Engineer: What surface does this minibinder cover on NimB, the 5-nitroimidazole antibiotic resistance protein from Pseudomonadota?

The target sequence is: MKVILDRCKIVSYAMWDGEKPYAVIMNFGYEFTPEGKLRLYSHSALDGKKVSIIRGICNKVAAIMECGERVVIDPEIPCKSGSAFQSIMANGTMKILQGSEARHALEVFYRHQTGVVPSFPEGAENFVTMFCLECDEYSCKICVK

The starting binder, 63 residues long, is: GKYKPRTFEVLGATVTVPVDDDPKDKKPKTYKVRFKDKDGNPNILVVYKDKNGKIWPWIIFLR

Structure prediction before any mutation:
């Protein structure tokens, strides 16, 4: 589970825009709460479709991430060919963070994306909309070939 | 004030920002420059100059 989270830099979110599914790929950071719940942090510009959906339409979101996928080919017996992959699927409620929570999430996000947390000036978190997906359910799959 | 280009190496790209370096100007300033990283992904470099003249660069990831 954590190995997959540490390997992945991007996640796909599935949202509901009130009319149809809406899917986006975003960079992320993650942490576990003391109670063991997975949180995914992502950010965007201050406004936009994602912000409108989460704030006013539907905050139920699915997330999927995948790494290490390759197709293993058996050139003589094609039906023995298959995929190797590592994936996480999650469902939860997404919210927009503010204040100290947004600042914390920005730092966690940066650590995951870059390996370091820069010295941010006061108010740096106010330049983005910081999302938090609090995962109610999640699972991982590892297919080794 | 007068602008001096400041160059930043971020996410494998070189980004130049025309920062107002007038030491007599005590007003904080924010500069935002869109750029693509080495893999072609879109980002914004935010450069904040505080009241003391300290430069604080960071990135807004747009993906």
């Amino acid at each position: 589970m954590k190995v997959i989270l540490d390997r992945c830099k991007i996640v796909s979110y599935a949202m509901w825009d009130g009319e149809k599914p809406y899917a986006v790929i975003m960079n992320f950071g993650y942490e576990f709460t003391p109670e063991g719940k997975l949180r995914l942090y992502s950010h965007s510009a201050l406004d936009g479709k994602k912000v409108s959906i989460i704030r006013g339409i539907c905050n139920k979101v699915a997330a999927i991430m995948e790494c290490g996928e390759r197709v293993v080919i058996d050139p003589e017996i094609p039906c023995k060919s298959g995929s190797a992959f590592q994936s996480i699927m999650a469902n939860g409620t997404m919210k927009i963070l503010q204040g100290s929570e947004a600042r914390h999430a920005l730092e966690v996000f940066y650590r995951h994306q870059t390996g370091v947390v820069p010295s941010f000036p006061e108010g740096a978190e106010n330049f983005v909309t910081m999302f938090c997906l609090e995962c109610d359910e999640y699972s991982c799959k590892i297919c080794v070939k | 004030g007068k602008y001096k280009p400041r160059t930043f190496e971020v996410l494998g790209a070189t980004v130049t920002v025309p920062v107002d370096d007038d030491p007599k100007d005590k007003k904080p300033k924010t500069y935002k420059v869109r750029f693509k990283d080495k893999d072609g992904n879109p980002n914004i470099l935010v450069v904040y100059k505080d009241k003391n003249g300290k430069i604080w660069p960071w990135i807004i990831f747009l993906r």

Analyst: It covers an aromatic-rich patch spanning helices, strands and a loop. The binder's fifth strand runs past target S119, F120 and P121 toward F109, Y110 and H43, while its third and fourth strands meet target F127. All structures and outcomes here come from computation, with nothing measured in a laboratory. Each variant is compared with the baseline, meaning the best design so far.

Engineer: What do K32Y, W56V and R63N do together?

Analyst: The variant ranks worse. In the baseline, binder K32 rests against target F127, W56 covers the target loop from S119 to P121, and R63 touches target I25 while pairing backbones with N27. The variant cannot be placed reliably. Shorter side chains at 56 and 63 may sacrifice packing, but no substitution is isolated.

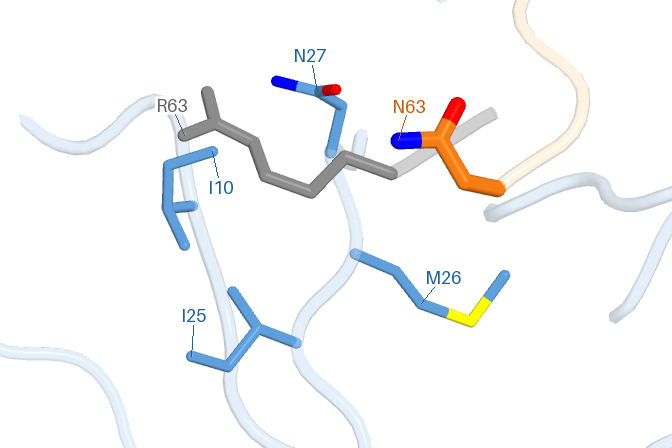
Binder R63N with target I10, I25, M26 and N27, showing the old side chain in gray, the new in orange and target residues in blue. These views use one predicted model apiece and draw its polar contacts as dashes; the text follows the consensus of the predictions, so the two can differ.

Engineer: And I59L, in the fifth strand?

Analyst: Predicted binding is reduced. Binder I59 lies against target Y110 and hydrogen-bonds to it through the backbone, whereas with leucine the binder's placement is uncertain. The two residues are similarly hydrophobic, so shape is the likelier cause.

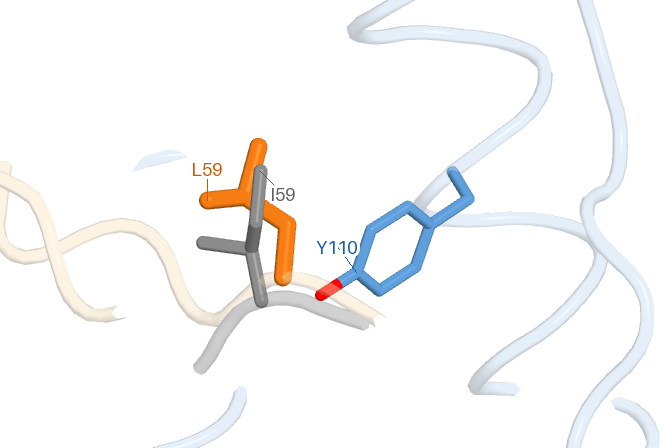
Binder I59L beside target Y110.

Engineer: How does W56F fare?

Analyst: It ranks better and becomes the baseline. Tryptophan contacts target S119, F120 and P121, and phenylalanine keeps S119 and P121. A smaller ring may settle more comfortably against the target's proline, though the contacts alone do not explain the gain.

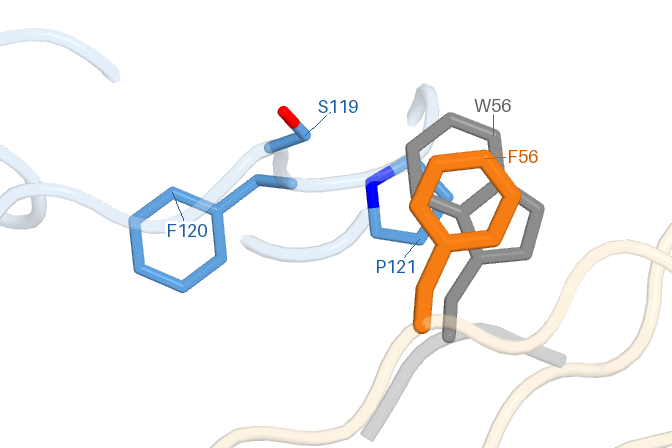
Binder W56F with target S119, F120 and P121.

Engineer: What about T30Y, in the third strand?

Analyst: Predicted affinity falls. Both threonine and tyrosine touch target F127, so the bulkier ring finds no additional steady partner. Why it does worse is unclear from the contacts.

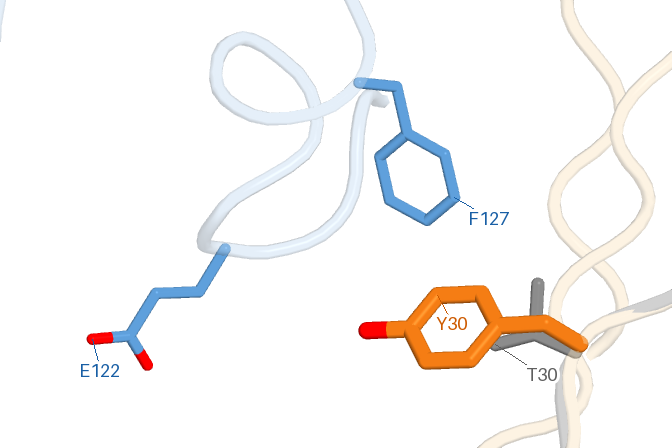
Binder T30Y with target E122 and F127.

Engineer: What happens with K32V, on the same strand?

Analyst: The modelled interface deteriorates sharply. Binder K32 leans on target F127, and the valine variant has no dependable bound arrangement. Lysine's long, flexible hydrocarbon stem can lie along an aromatic ring, which the short, branched valine may be unable to reproduce.

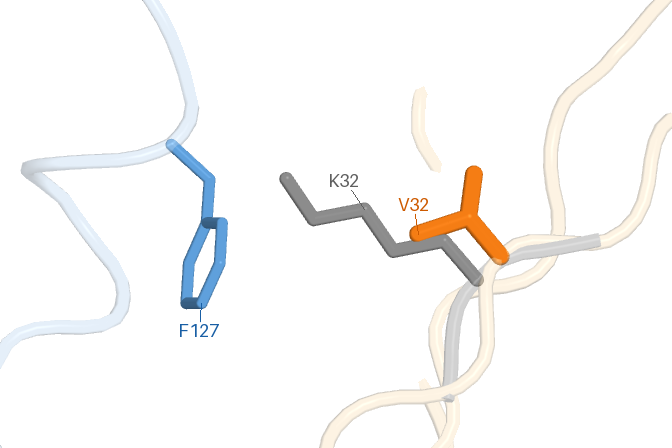
Binder K32V beside target F127.

Engineer: Suppose P18D, F56W and I59P are combined.

Analyst: That ranks far worse. Binder P18, in the second strand, has no steady target contact, F56 meets target S119 and P121, and I59 engages target Y110. The new contacts are too uncertain to describe. Restoring tryptophan undoes an earlier gain, but the loss cannot be apportioned among the substitutions.

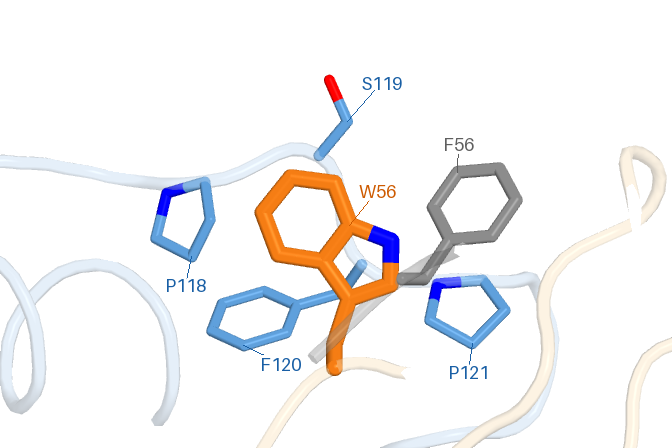
Binder F56W with target P118, S119, F120 and P121.

Engineer: How about V46M, W58I and I60Y?

Analyst: The combination is predicted to impair binding. Binder W58 spans target Y110, F120, P121, A124 and F127, while isoleucine reaches only P121 and F127. Binder M46 retains target F127, and Y60 adds target H43 to the existing V128 contact.

Elsewhere, binder Y48 gains target F127 and R63 gains target I10, but T30 and K32 lose F127, and F61 stops packing against H43. Losing tryptophan's broad face is a plausible cause among several.

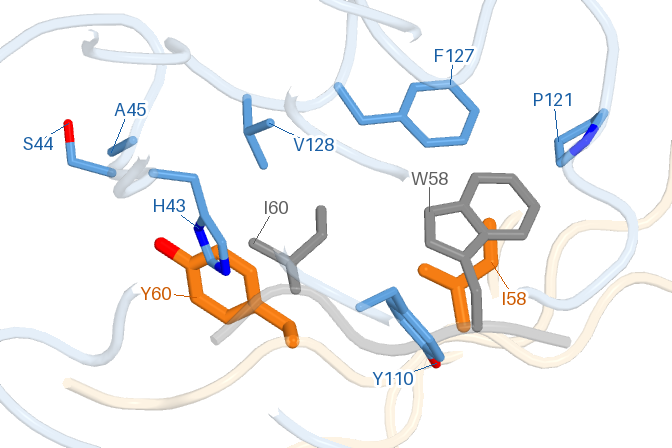
Binder W58I and I60Y with target H43, Y110, P121, F127 and V128.

Engineer: What does F61H do, in the fifth strand?

Analyst: Predicted affinity falls steeply. Binder F61 nestles among target N27, H43, F109, Y110 and Q113, with a backbone hydrogen bond to H43. With histidine, no trustworthy complex emerges. Its smaller, polar ring probably suits those aromatic neighbours poorly.

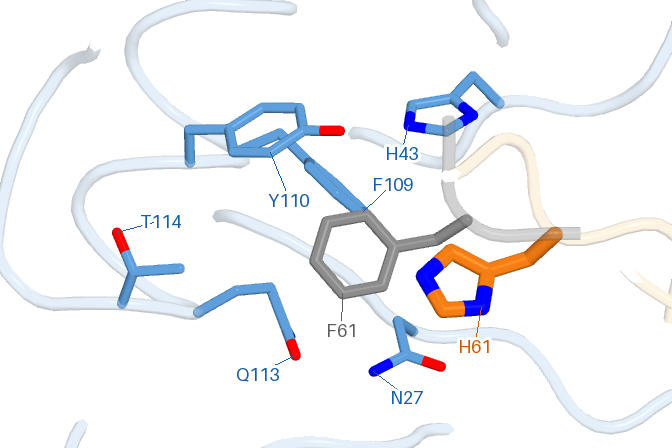
Binder F61H among target N27, H43, F109, Y110, Q113 and T114.

Engineer: And F61Y?

Analyst: It too ranks far worse, leaving it uncertain how the binder sits. Tyrosine only adds a hydroxyl to the ring, which suggests that the pocket by target F109 and Y110 lacks either room or a hydrogen-bonding partner for that group.

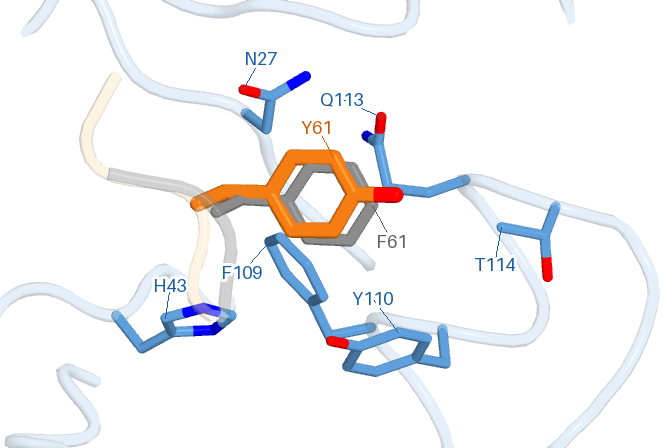
Binder F61Y among target N27, H43, F109, Y110, Q113 and T114.

Engineer: What is the effect of P57H?

Analyst: The modelled interface improves, and H57 joins F56 in the baseline. Both proline and histidine only graze target P118, so the contacts offer no explanation. Replacing proline may let this part of the binder's fifth strand relax.

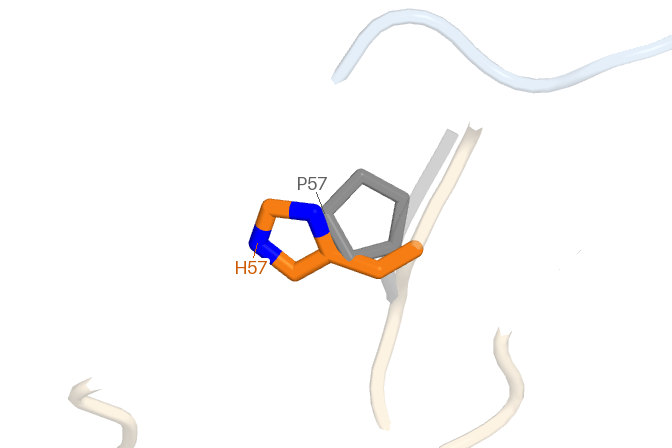
Close-up of binder P57H.

Engineer: Next door, what about F56H?

Analyst: This variant ranks worse. In the current baseline, binder F56 lies against target S119, F120 and P121. Histidine hydrogen-bonds to the S119 backbone but keeps only the P121 packing. The polar bond apparently fails to repay the lost nonpolar contact, perhaps because water competes for it.

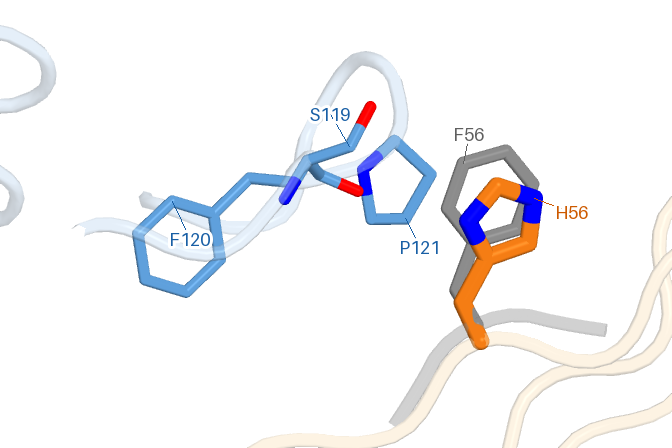
Binder F56H with target S119, F120 and P121.

Engineer: How does W58I do alone?

Analyst: Predicted binding is greatly reduced. Binder W58 bridges target Y110, F120, P121, A124 and F127, and the isoleucine variant finds no convincing position. A compact aliphatic side chain probably cannot stretch across loop and helices as the flat indole does.

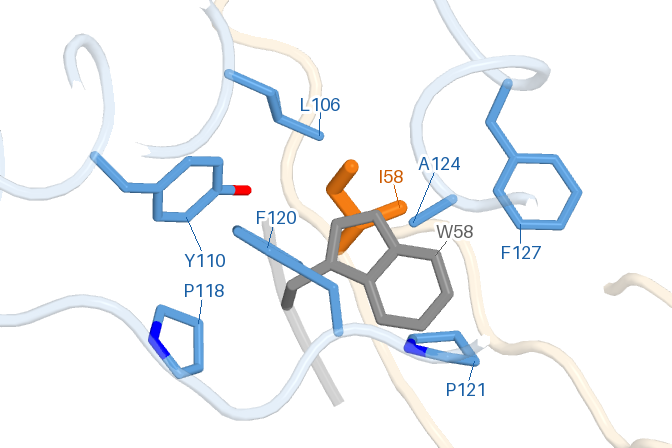
Binder W58I with target Y110, P118, F120, P121, A124 and F127.

Engineer: And T30V, W58F and R63Y together?

Analyst: The modelled interface deteriorates. Binder V30 still touches target F127. F58 keeps most of tryptophan's partners but loses target Y110, and Y63 preserves the backbone bond with target N27 while giving up I25. Either loss could matter, and an effect of valine cannot be excluded.

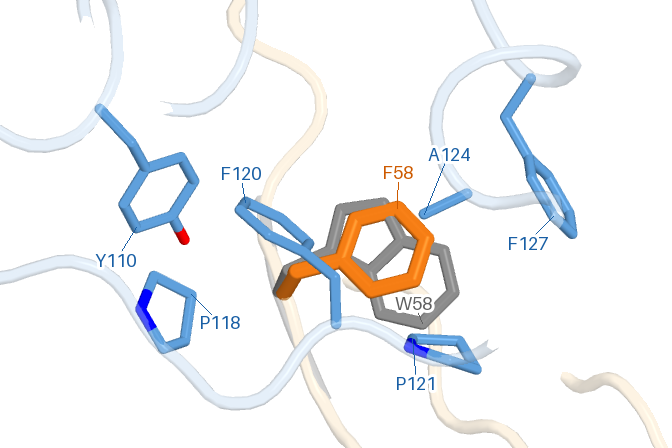
Binder W58F with target Y110, P118, F120, P121, A124 and F127.

Engineer: What comes of I59V?

Analyst: Predicted affinity rises, so V59 is carried forward. In the preceding baseline, binder I59 holds target Y110 only through a backbone hydrogen bond, and valine does the same. The contacts do not show why it helps, though a compact residue may fit more easily.

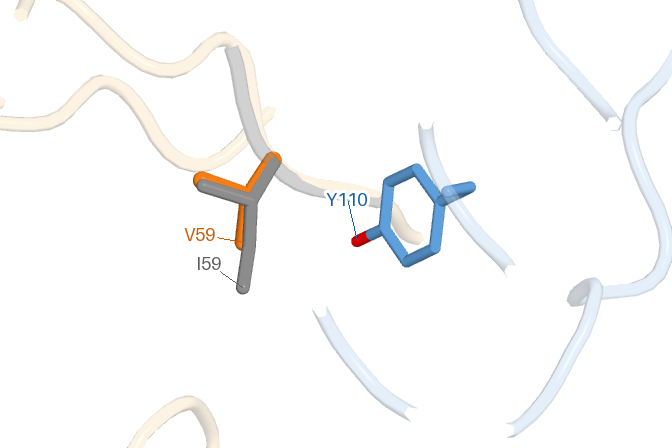
Binder I59V beside target Y110.

Engineer: What about P18T, P42D and V59P?

Analyst: Predicted binding is improved, and all three enter the baseline. Binder positions 18 and 42, in the second and fourth strands, make no lasting target contact before or after. P59 keeps the backbone bond to target Y110 and adds packing against it, while binder W58 trades Y110 for target P118.

Proline can still accept a hydrogen bond through its carbonyl, and its ring often sits well against aromatics. That may help here, but so might removing the other prolines. P59 also appears in an earlier variant that ranks far worse, so context seems to matter.

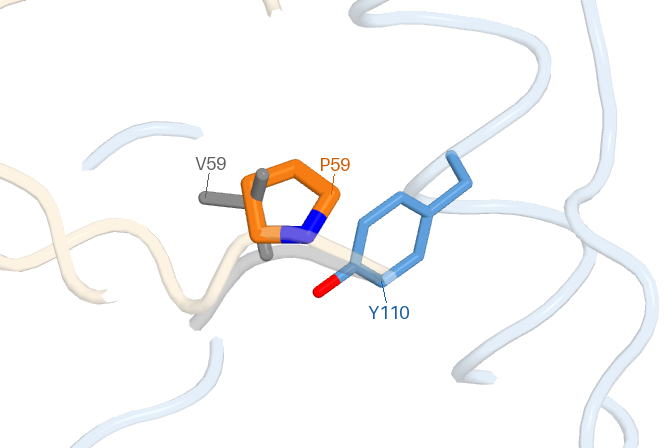
Binder V59P beside target Y110.

Engineer: How does K32W compare?

Analyst: It ranks far worse. The contact of binder K32 with target F127 gives way to an uncertain arrangement of the complex. Since valine also fares badly, a slender, flexible side chain, or possibly its charge, seems more useful here than hydrophobicity.

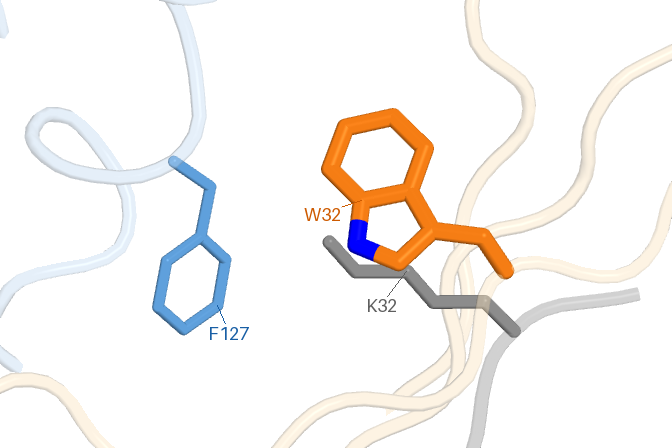
Binder K32W beside target F127.

Engineer: Consider V46W, Y48L and I60L.

Analyst: They are predicted to impair binding severely. Binder W46 keeps target F127, L48 shifts from target P121 to F127, and L60 merely brushes target H43, Y110 and V128, where isoleucine sits against V128. Binder T30 and K32 lose F127, and F56 loses target S119. Crowding around F127 may displace its usual partners, although the individual effects are unresolved.

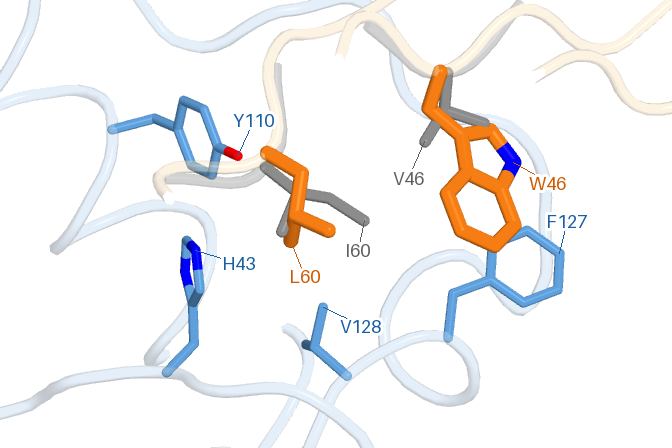
Binder I60L and V46W with target H43, Y110, F127 and V128.

Engineer: What does F56L give?

Analyst: Predicted affinity falls. Leucine maintains contact with target S119 and P121 but loses F120. A flat ring probably covers this loop better than a branched chain does.

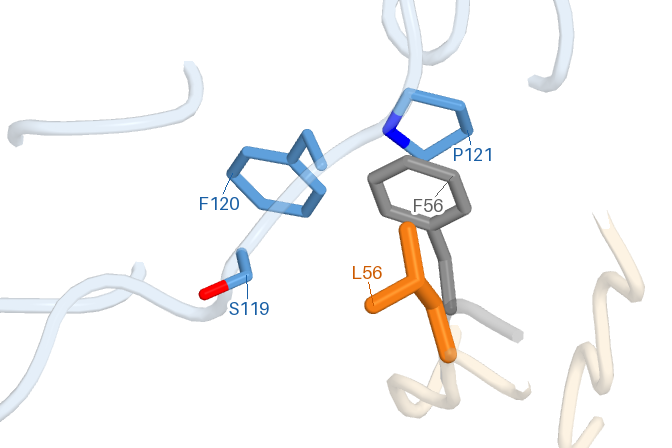
Binder F56L with target S119, F120 and P121.

Engineer: And W58I, F61H and R63W?

Analyst: Predicted binding is drastically reduced. The substitutions replace binder W58 over the target loop, F61 in the pocket by target F109, and R63 beside target I25, and no reliable placement results. W58I and F61H are each very damaging alone, so they probably account for much of this, leaving the effect of R63W unknown.

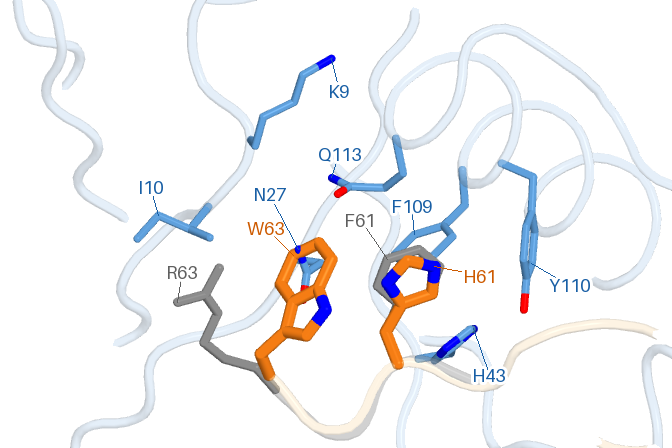
Binder F61H and R63W, laid onto the earlier design's pose, with target K9, I10, N27, H43, F109, Y110 and Q113.

Engineer: Which design is best overall?

Analyst: The one carrying P18T, P42D, W56F, P57H and I59P relative to the start. It ranks far better than the starting binder, and its interface is predicted with confidence.

Its sequence is: GKYKPRTFEVLGATVTVTVDDDPKDKKPKTYKVRFKDKDGNDNILVVYKDKNGKIFHWPIFLR

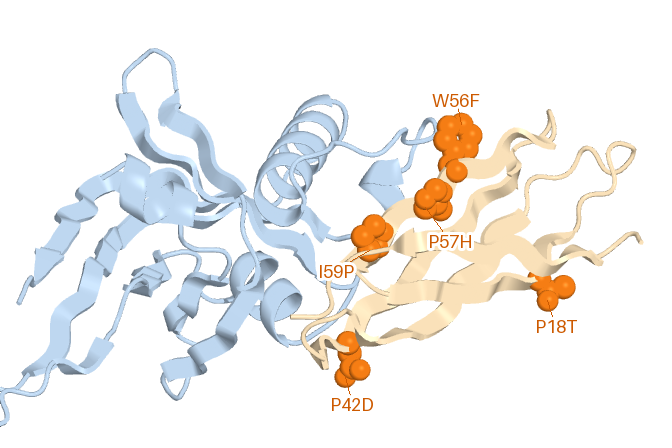
The whole final complex, with the target pale blue, the binder pale orange and side chains that differ from the start as orange spheres.

Engineer: So what does this target want from a binder?

Analyst: The predictions favor an interface carried by aromatic residues on the binder's fifth strand: phenylalanine at 61 in the pocket by target F109 and Y110, tryptophan at 58 reaching from the target loop to F127, and phenylalanine at 56 against target P121. They favor a compact residue at binder 59, valine or, in the right company, proline, with its backbone bonded to target Y110. Histidine is preferred to proline at 57.

Around that strand, they favor keeping binder T30, K32 and V46 against target F127. Binder Y48, I60 and R63 complete the contact with target P121, V128, I25 and N27, though the evidence for them and for V46 comes only from combined substitutions. The predictions argue against polar rings at binder 56 or 61, a smaller side chain at 58, leucine at 56 or 59, valine at 32, and bulky aromatics at the positions surrounding target F127.